Client: Which surface of the target does this nanobody cover? The target is the nucleotidyltransferase AbiEii toxin of a Paenibacillus type IV toxin-antitoxin system.

Its sequence is: MNKQTAIENALAAIVRALEGVGADWVLGGSAGLMLRGLPLSAKPNDIDLYADDADYDLLYERLKPYAADTKQLSECGKYRSVLSHYVIEGIPVELVGGFVVRAEGCRYVTEVRELLKPFSEQLAVMKGQEELYVPVVPLAHELWFNWMRQREDRLQIVVDRYMQEESRHEAARLLLEQRNVFTIEARKQMSRRLSRKQAGAAK

The starting nanobody is: QLQLVESGGGLVQAGGSMRLSCAASRNIRSSSMGWHRQAPGKQRELVAKIWVGVTNYADSVKGRFTISRDNTKNTVYLQMNSLKVEDTAVYYCAARLSLDIVAYWGQGTQVTVSS

Consultant: It covers a face built mostly of strands, with adjoining loops and helices. In the binder's CDR3 loop, L99 rests against target D48, Y50, V96, F99 and F145, while its backbone hydrogen-bonds to target E94 and R149. CDR2 lies over target A68, H85 and P92, and binder K49 forms a salt bridge with target D46. Numbering is sequential along each chain, with no antibody scheme, and mutations are always in the binder. All structures and binding effects here are computed estimates that only experiments could confirm.

Client: Does S30L undermine what the starting design, our incumbent, already does well?

Consultant: No, it is predicted to keep pace. This CDR1 position only grazes target Q72 as either serine or leucine, so the added hydrophobic bulk seems to find little use. Binder L99 trades some neighbours, and the incumbent stays.

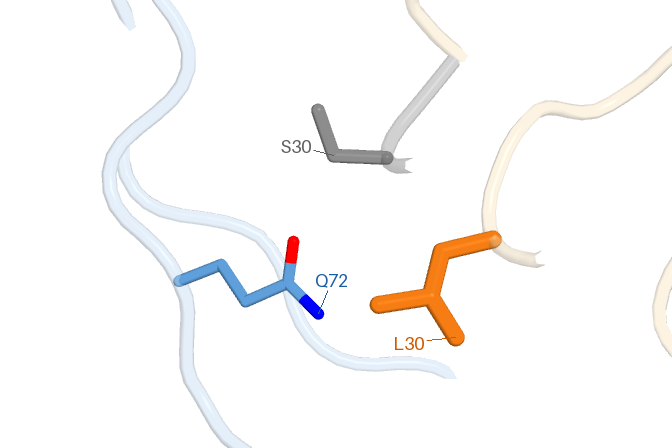
S30L beside target Q72, with the old side chain gray, the new one orange and target residues blue. Only one of the repeated predictions is pictured each time, with dashes for its possible hydrogen bonds; a bond that most other predictions lack is treated as absent in the text.

Client: Is L99V harmful or helpful?

Consultant: Harmful, the predictions suggest. The mutant cannot be placed reliably on the target, so its contacts are unknown. Valine is shorter and branches nearer the backbone, and may fail to reach the aromatic rings that leucine touches.

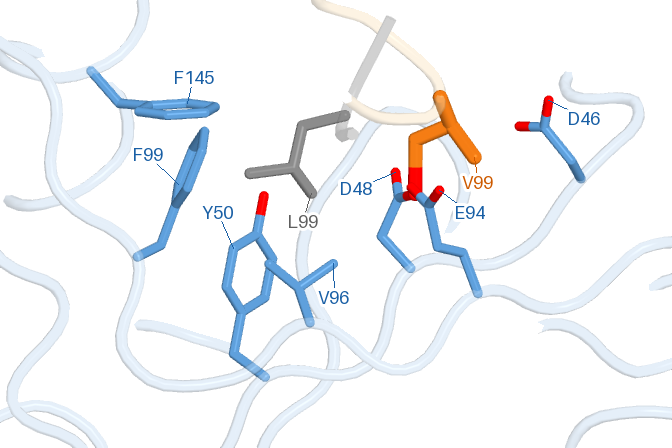
L99V among target D48, Y50, V96, F99 and F145.

Client: Would the mutant with K49F, L99N and I101L be preferred over the incumbent?

Consultant: No, the incumbent is expected to bind far better. Phenylalanine cannot form the salt bridge to target D46, asparagine makes position 99 polar, and I101L reshapes a CDR3 side chain lying against target Y79, F99 and F145. No dependable pose emerges, and the blame cannot be divided.

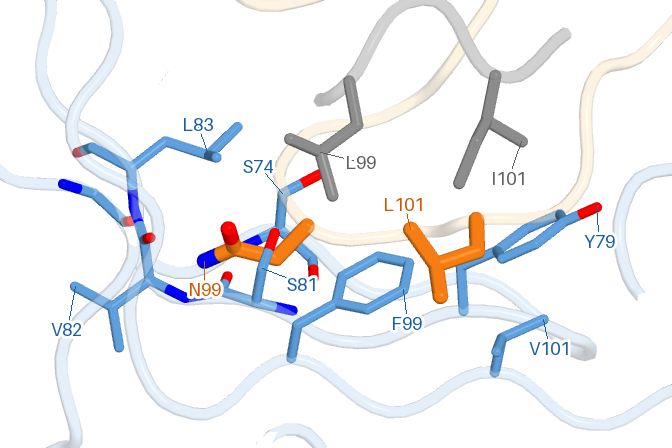
L99N and I101L laid onto the incumbent's pose, near target Y79, S81, L83 and F99.

Client: Evaluate W51R with D100G and A103D: better binder, worse binder, or equivalent?

Consultant: A worse binder, as modelled, with an uncertain pose. CDR2 gives up an aromatic ring against target H85 and P92. In CDR3, glycine removes an acid near target D46 and D48 but may loosen the loop, while A103D adds charge beside target C76. Any of these could contribute.

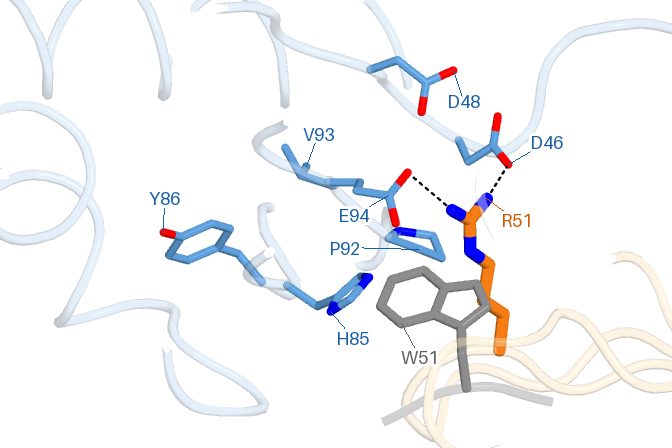
W51R with target D46, H85, P92 and E94.

Client: Do L97W, S98R and I101V together make this a better binder?

Consultant: No, a worse one by prediction. Binder L97 and I101 both lean on target Y79 in the incumbent, and binder S98 hydrogen-bonds to target S81. Enlarging two neighbouring CDR3 residues might crowd the interface, but without a trustworthy pose that is conjecture.

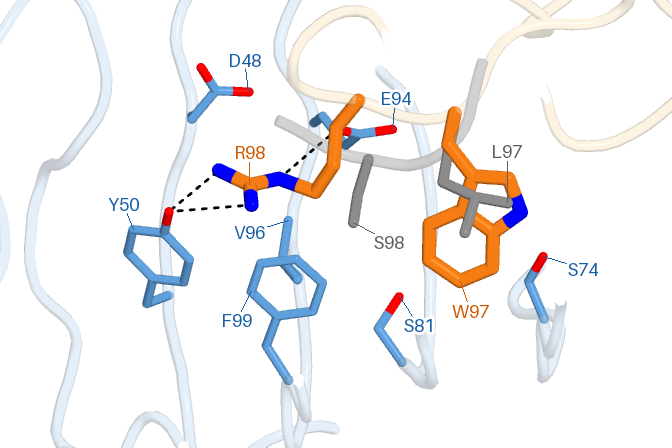
S98R and L97W near target S74, S81, E94, V96 and F99.

Client: Give me a call on V52L plus A103D: keep, cut, or indifferent?

Consultant: Indifferent; computed binding is flat, so the incumbent stays. In CDR2, L52 holds target A68 but releases D69, and binder D103 has no stable partner. The pose shifts, adding hydrogen bonds to target Q72 and E94 while losing a salt bridge to target K3 and contact with Y50. These changes may cancel.

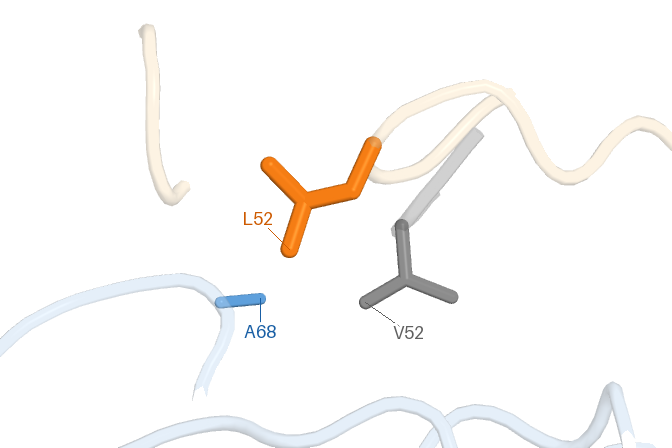
V52L beside target A68, with the old binder laid onto the new pose.

Client: Does S98A undermine what the incumbent does well?

Consultant: No, it is predicted to build on it, and becomes the incumbent. Alanine gives up the hydrogen bond to target S81 but still touches target V96. Elsewhere, binder A103 settles against target C76, while binder D59 loses its salt bridge to target K3. Perhaps a small nonpolar group suits this spot because burying a hydroxyl costs more than its bond repays.

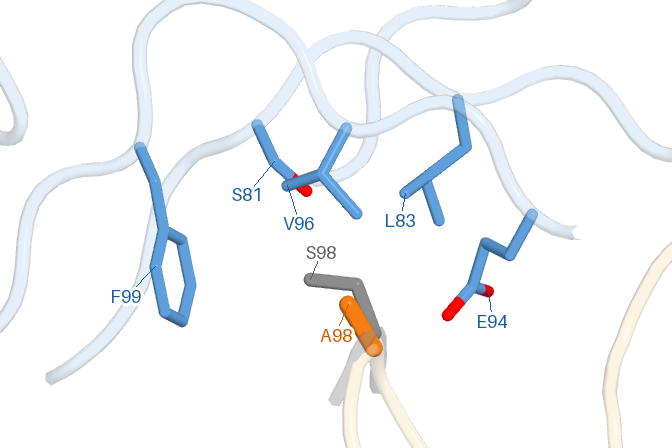
S98A among target S81, L83, E94, V96 and F99.

Client: Is combining W51K, V54K and A98R harmful or helpful?

Consultant: Very harmful in the predictions, leaving no reliable pose. The incumbent's W51 hydrogen-bonds to target H85, its V54 skims target V87 and P92, and its A98 meets target V96. Three long, positive side chains probably sit poorly on these largely nonpolar patches.

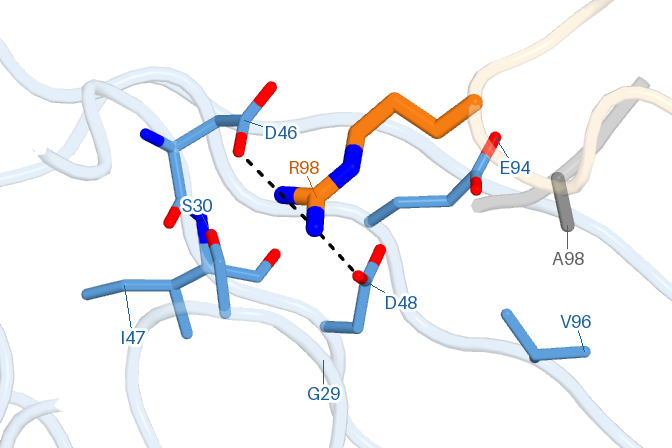
A98R with target D46, D48, E94 and V96.

Client: Would a mutant carrying S30N, A98E and Y104I be preferred?

Consultant: No, the incumbent's modelled binding is much better. Binder position 30 is peripheral, but glutamate puts charge where alanine meets target V96, and Y104I removes a CDR3 ring from target C76. The mutant's placement is unresolved, so these are only candidate causes.

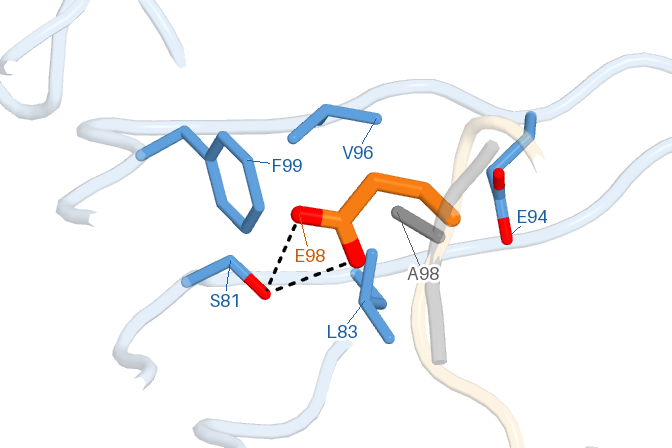
A98E near target S81, L83, E94 and V96.

Client: Evaluate V54M, A98L and L99H together: better, worse, or equivalent?

Consultant: Far worse in predicted binding, again without a credible pose. Methionine lengthens a lightly engaged CDR2 residue, leucine adds bulk beside target V96, and histidine puts a polar ring in place of the well-packed binder L99. I suspect the CDR3 pair, though neither is isolated.

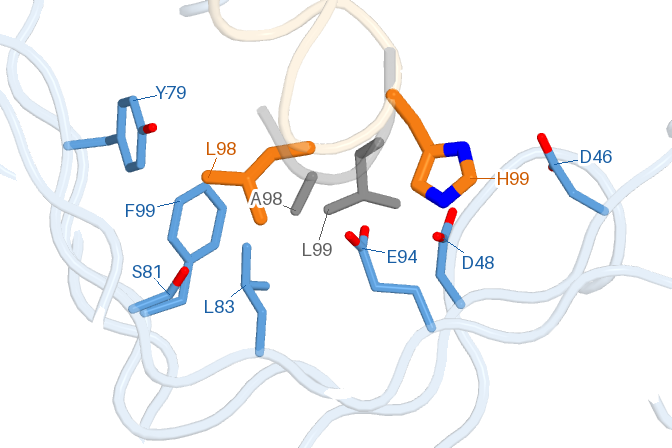
L99H and A98L among target D48, Y79, L83, E94 and F99.

Client: Do W51L, V52F and L97Q make this a better binder?

Consultant: Yes, they are predicted to, and all three carry forward. Binder L51 only brushes target H85, but F52 supplies a ring spanning target A68, D69 and H85. Binder Q97 trades leucine's packing against target Y79 for glancing contacts, while binder K49 and N56 pick up target N45. CDR2 may be better seated, although no single mutation can take the credit.

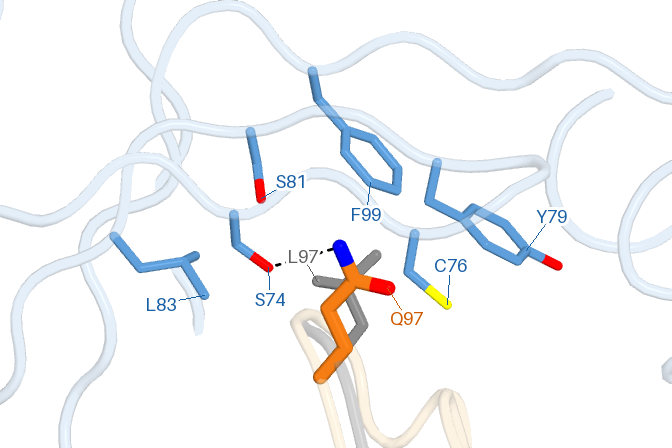
L97Q beside target S74, C76, Y79 and S81.

Client: Your call on L99Y: keep, cut, or indifferent?

Consultant: Cut; computed binding worsens sharply. Tyrosine keeps leucine's packing partners, reaches target G28 and G29, and hydrogen-bonds to target Y50. However, the backbone bond to target E94 disappears, and binder A103 and Y104 leave target C76. The larger ring may push the loop out of position despite touching more.

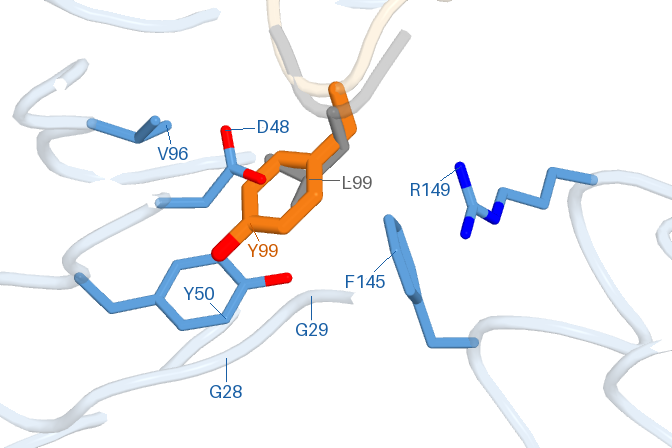
L99Y among target G28, G29, D48, Y50, F145 and R149.

Client: Does A98Y with L99T undermine the incumbent's strengths?

Consultant: Yes, severely, according to the predictions. Binder Y98 lies against target S74, Y79 and L83 instead of V96. Binder T99 loses leucine's close packing and both backbone hydrogen bonds, a plausible cause, though either mutation could be responsible.

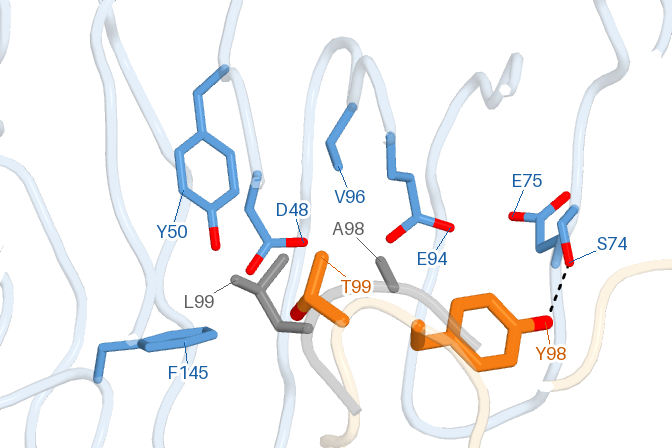
L99T and A98Y with target D48, Y50, S74, E94 and V96.

Client: Is V54I with Q97W harmful or helpful?

Consultant: Helpful, as modelled, and the pair joins the incumbent. Isoleucine adds target V87 to valine's contact with target P92. Where glutamine hardly engages, tryptophan spreads across target S74, C76, Y79, R80, S81, L83 and F99, with a hydrogen bond to S74. Both plausibly fill spare room. Tryptophan at 97 also appears in the earlier losing mutant with S98R and I101V, so its surroundings seem to matter.

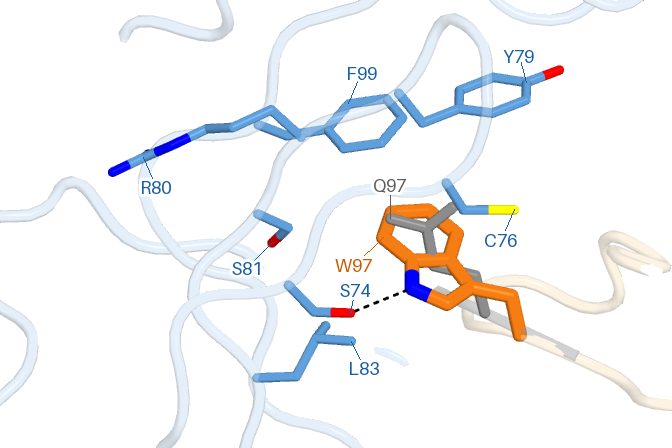
Q97W against target S74, C76, Y79, R80, S81, L83 and F99.

Client: Would the W97D mutant be preferred for engaging the target?

Consultant: No, the incumbent is expected to bind far more strongly. Aspartate keeps the hydrogen bond to target S74 but loses all the ring's packing. This lone mutation suggests that the patch rewards broad coverage, which a small charged group cannot supply.

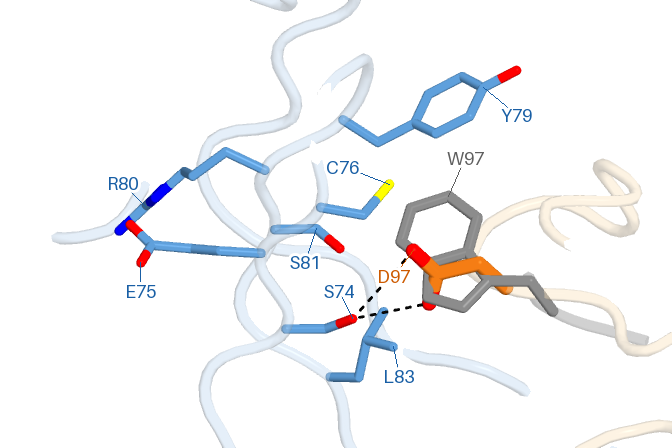
W97D with target S74, C76, Y79, S81 and L83.

Client: Evaluate D100Q: better binder, worse binder, or equivalent?

Consultant: A much worse binder, by prediction. Glutamine replaces an apparent repulsion from target D46 with a hydrogen bond to it. Binder W97 slips off target S81, while binder A98 and I101 gain packing. These contacts do not explain so large a loss.

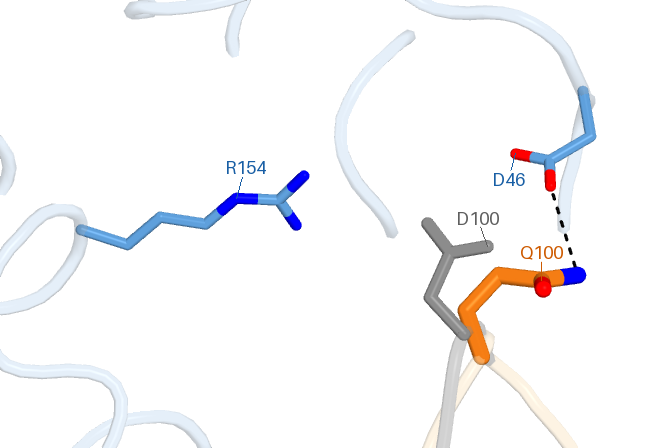
D100Q near target D46 and R154.

Client: Which design comes out best overall?

Consultant: The one carrying W51L, V52F, V54I, L97W and S98A relative to the start. Its predicted binding is far better than the starting design's, and its interface is modelled with confidence.

Its sequence is: QLQLVESGGGLVQAGGSMRLSCAASRNIRSSSMGWHRQAPGKQRELVAKILFGITNYADSVKGRFTISRDNTKNTVYLQMNSLKVEDTAVYYCAARWALDIVAYWGQGTQVTVSS

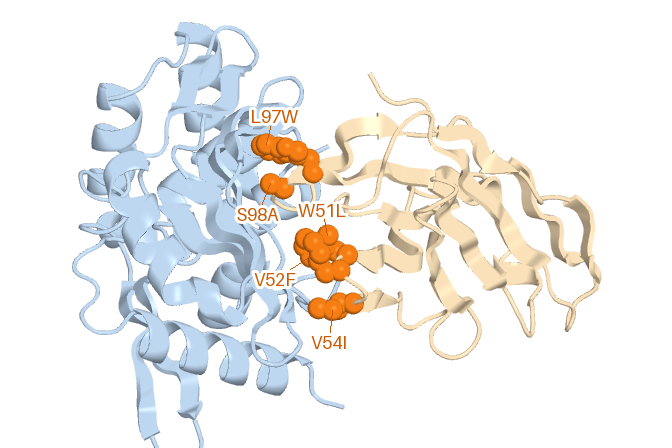
The final complex, with the target pale blue, the binder pale orange and side chains that differ from the start as orange spheres.

Client: So what does this target want from a binder?

Consultant: The predictions favor a closely fitted, mostly hydrophobic CDR3. That means a broad aromatic at 97 over the patch around target Y79, a small alanine at 98, and leucine at 99, with its backbone bonded to target E94 and R149. Aspartate is favored over glutamine at 100, despite its acidic neighbour. Binder I101 covers target Y79 and F145, though it is never varied alone.

In CDR2, the favored combination has K49 paired with target N45 and D46, leucine at 51, an aromatic at 52 over target A68 and H85, and isoleucine at 54 against target V87 and P92. That evidence comes from grouped mutations.

The predictions disfavor shrinking or enlarging binder L99, putting aspartate at 97, and combinations with bulk or charge at 98 or a polar residue at 99. They also caution against assuming that more contacts, or one less repulsion, must improve binding.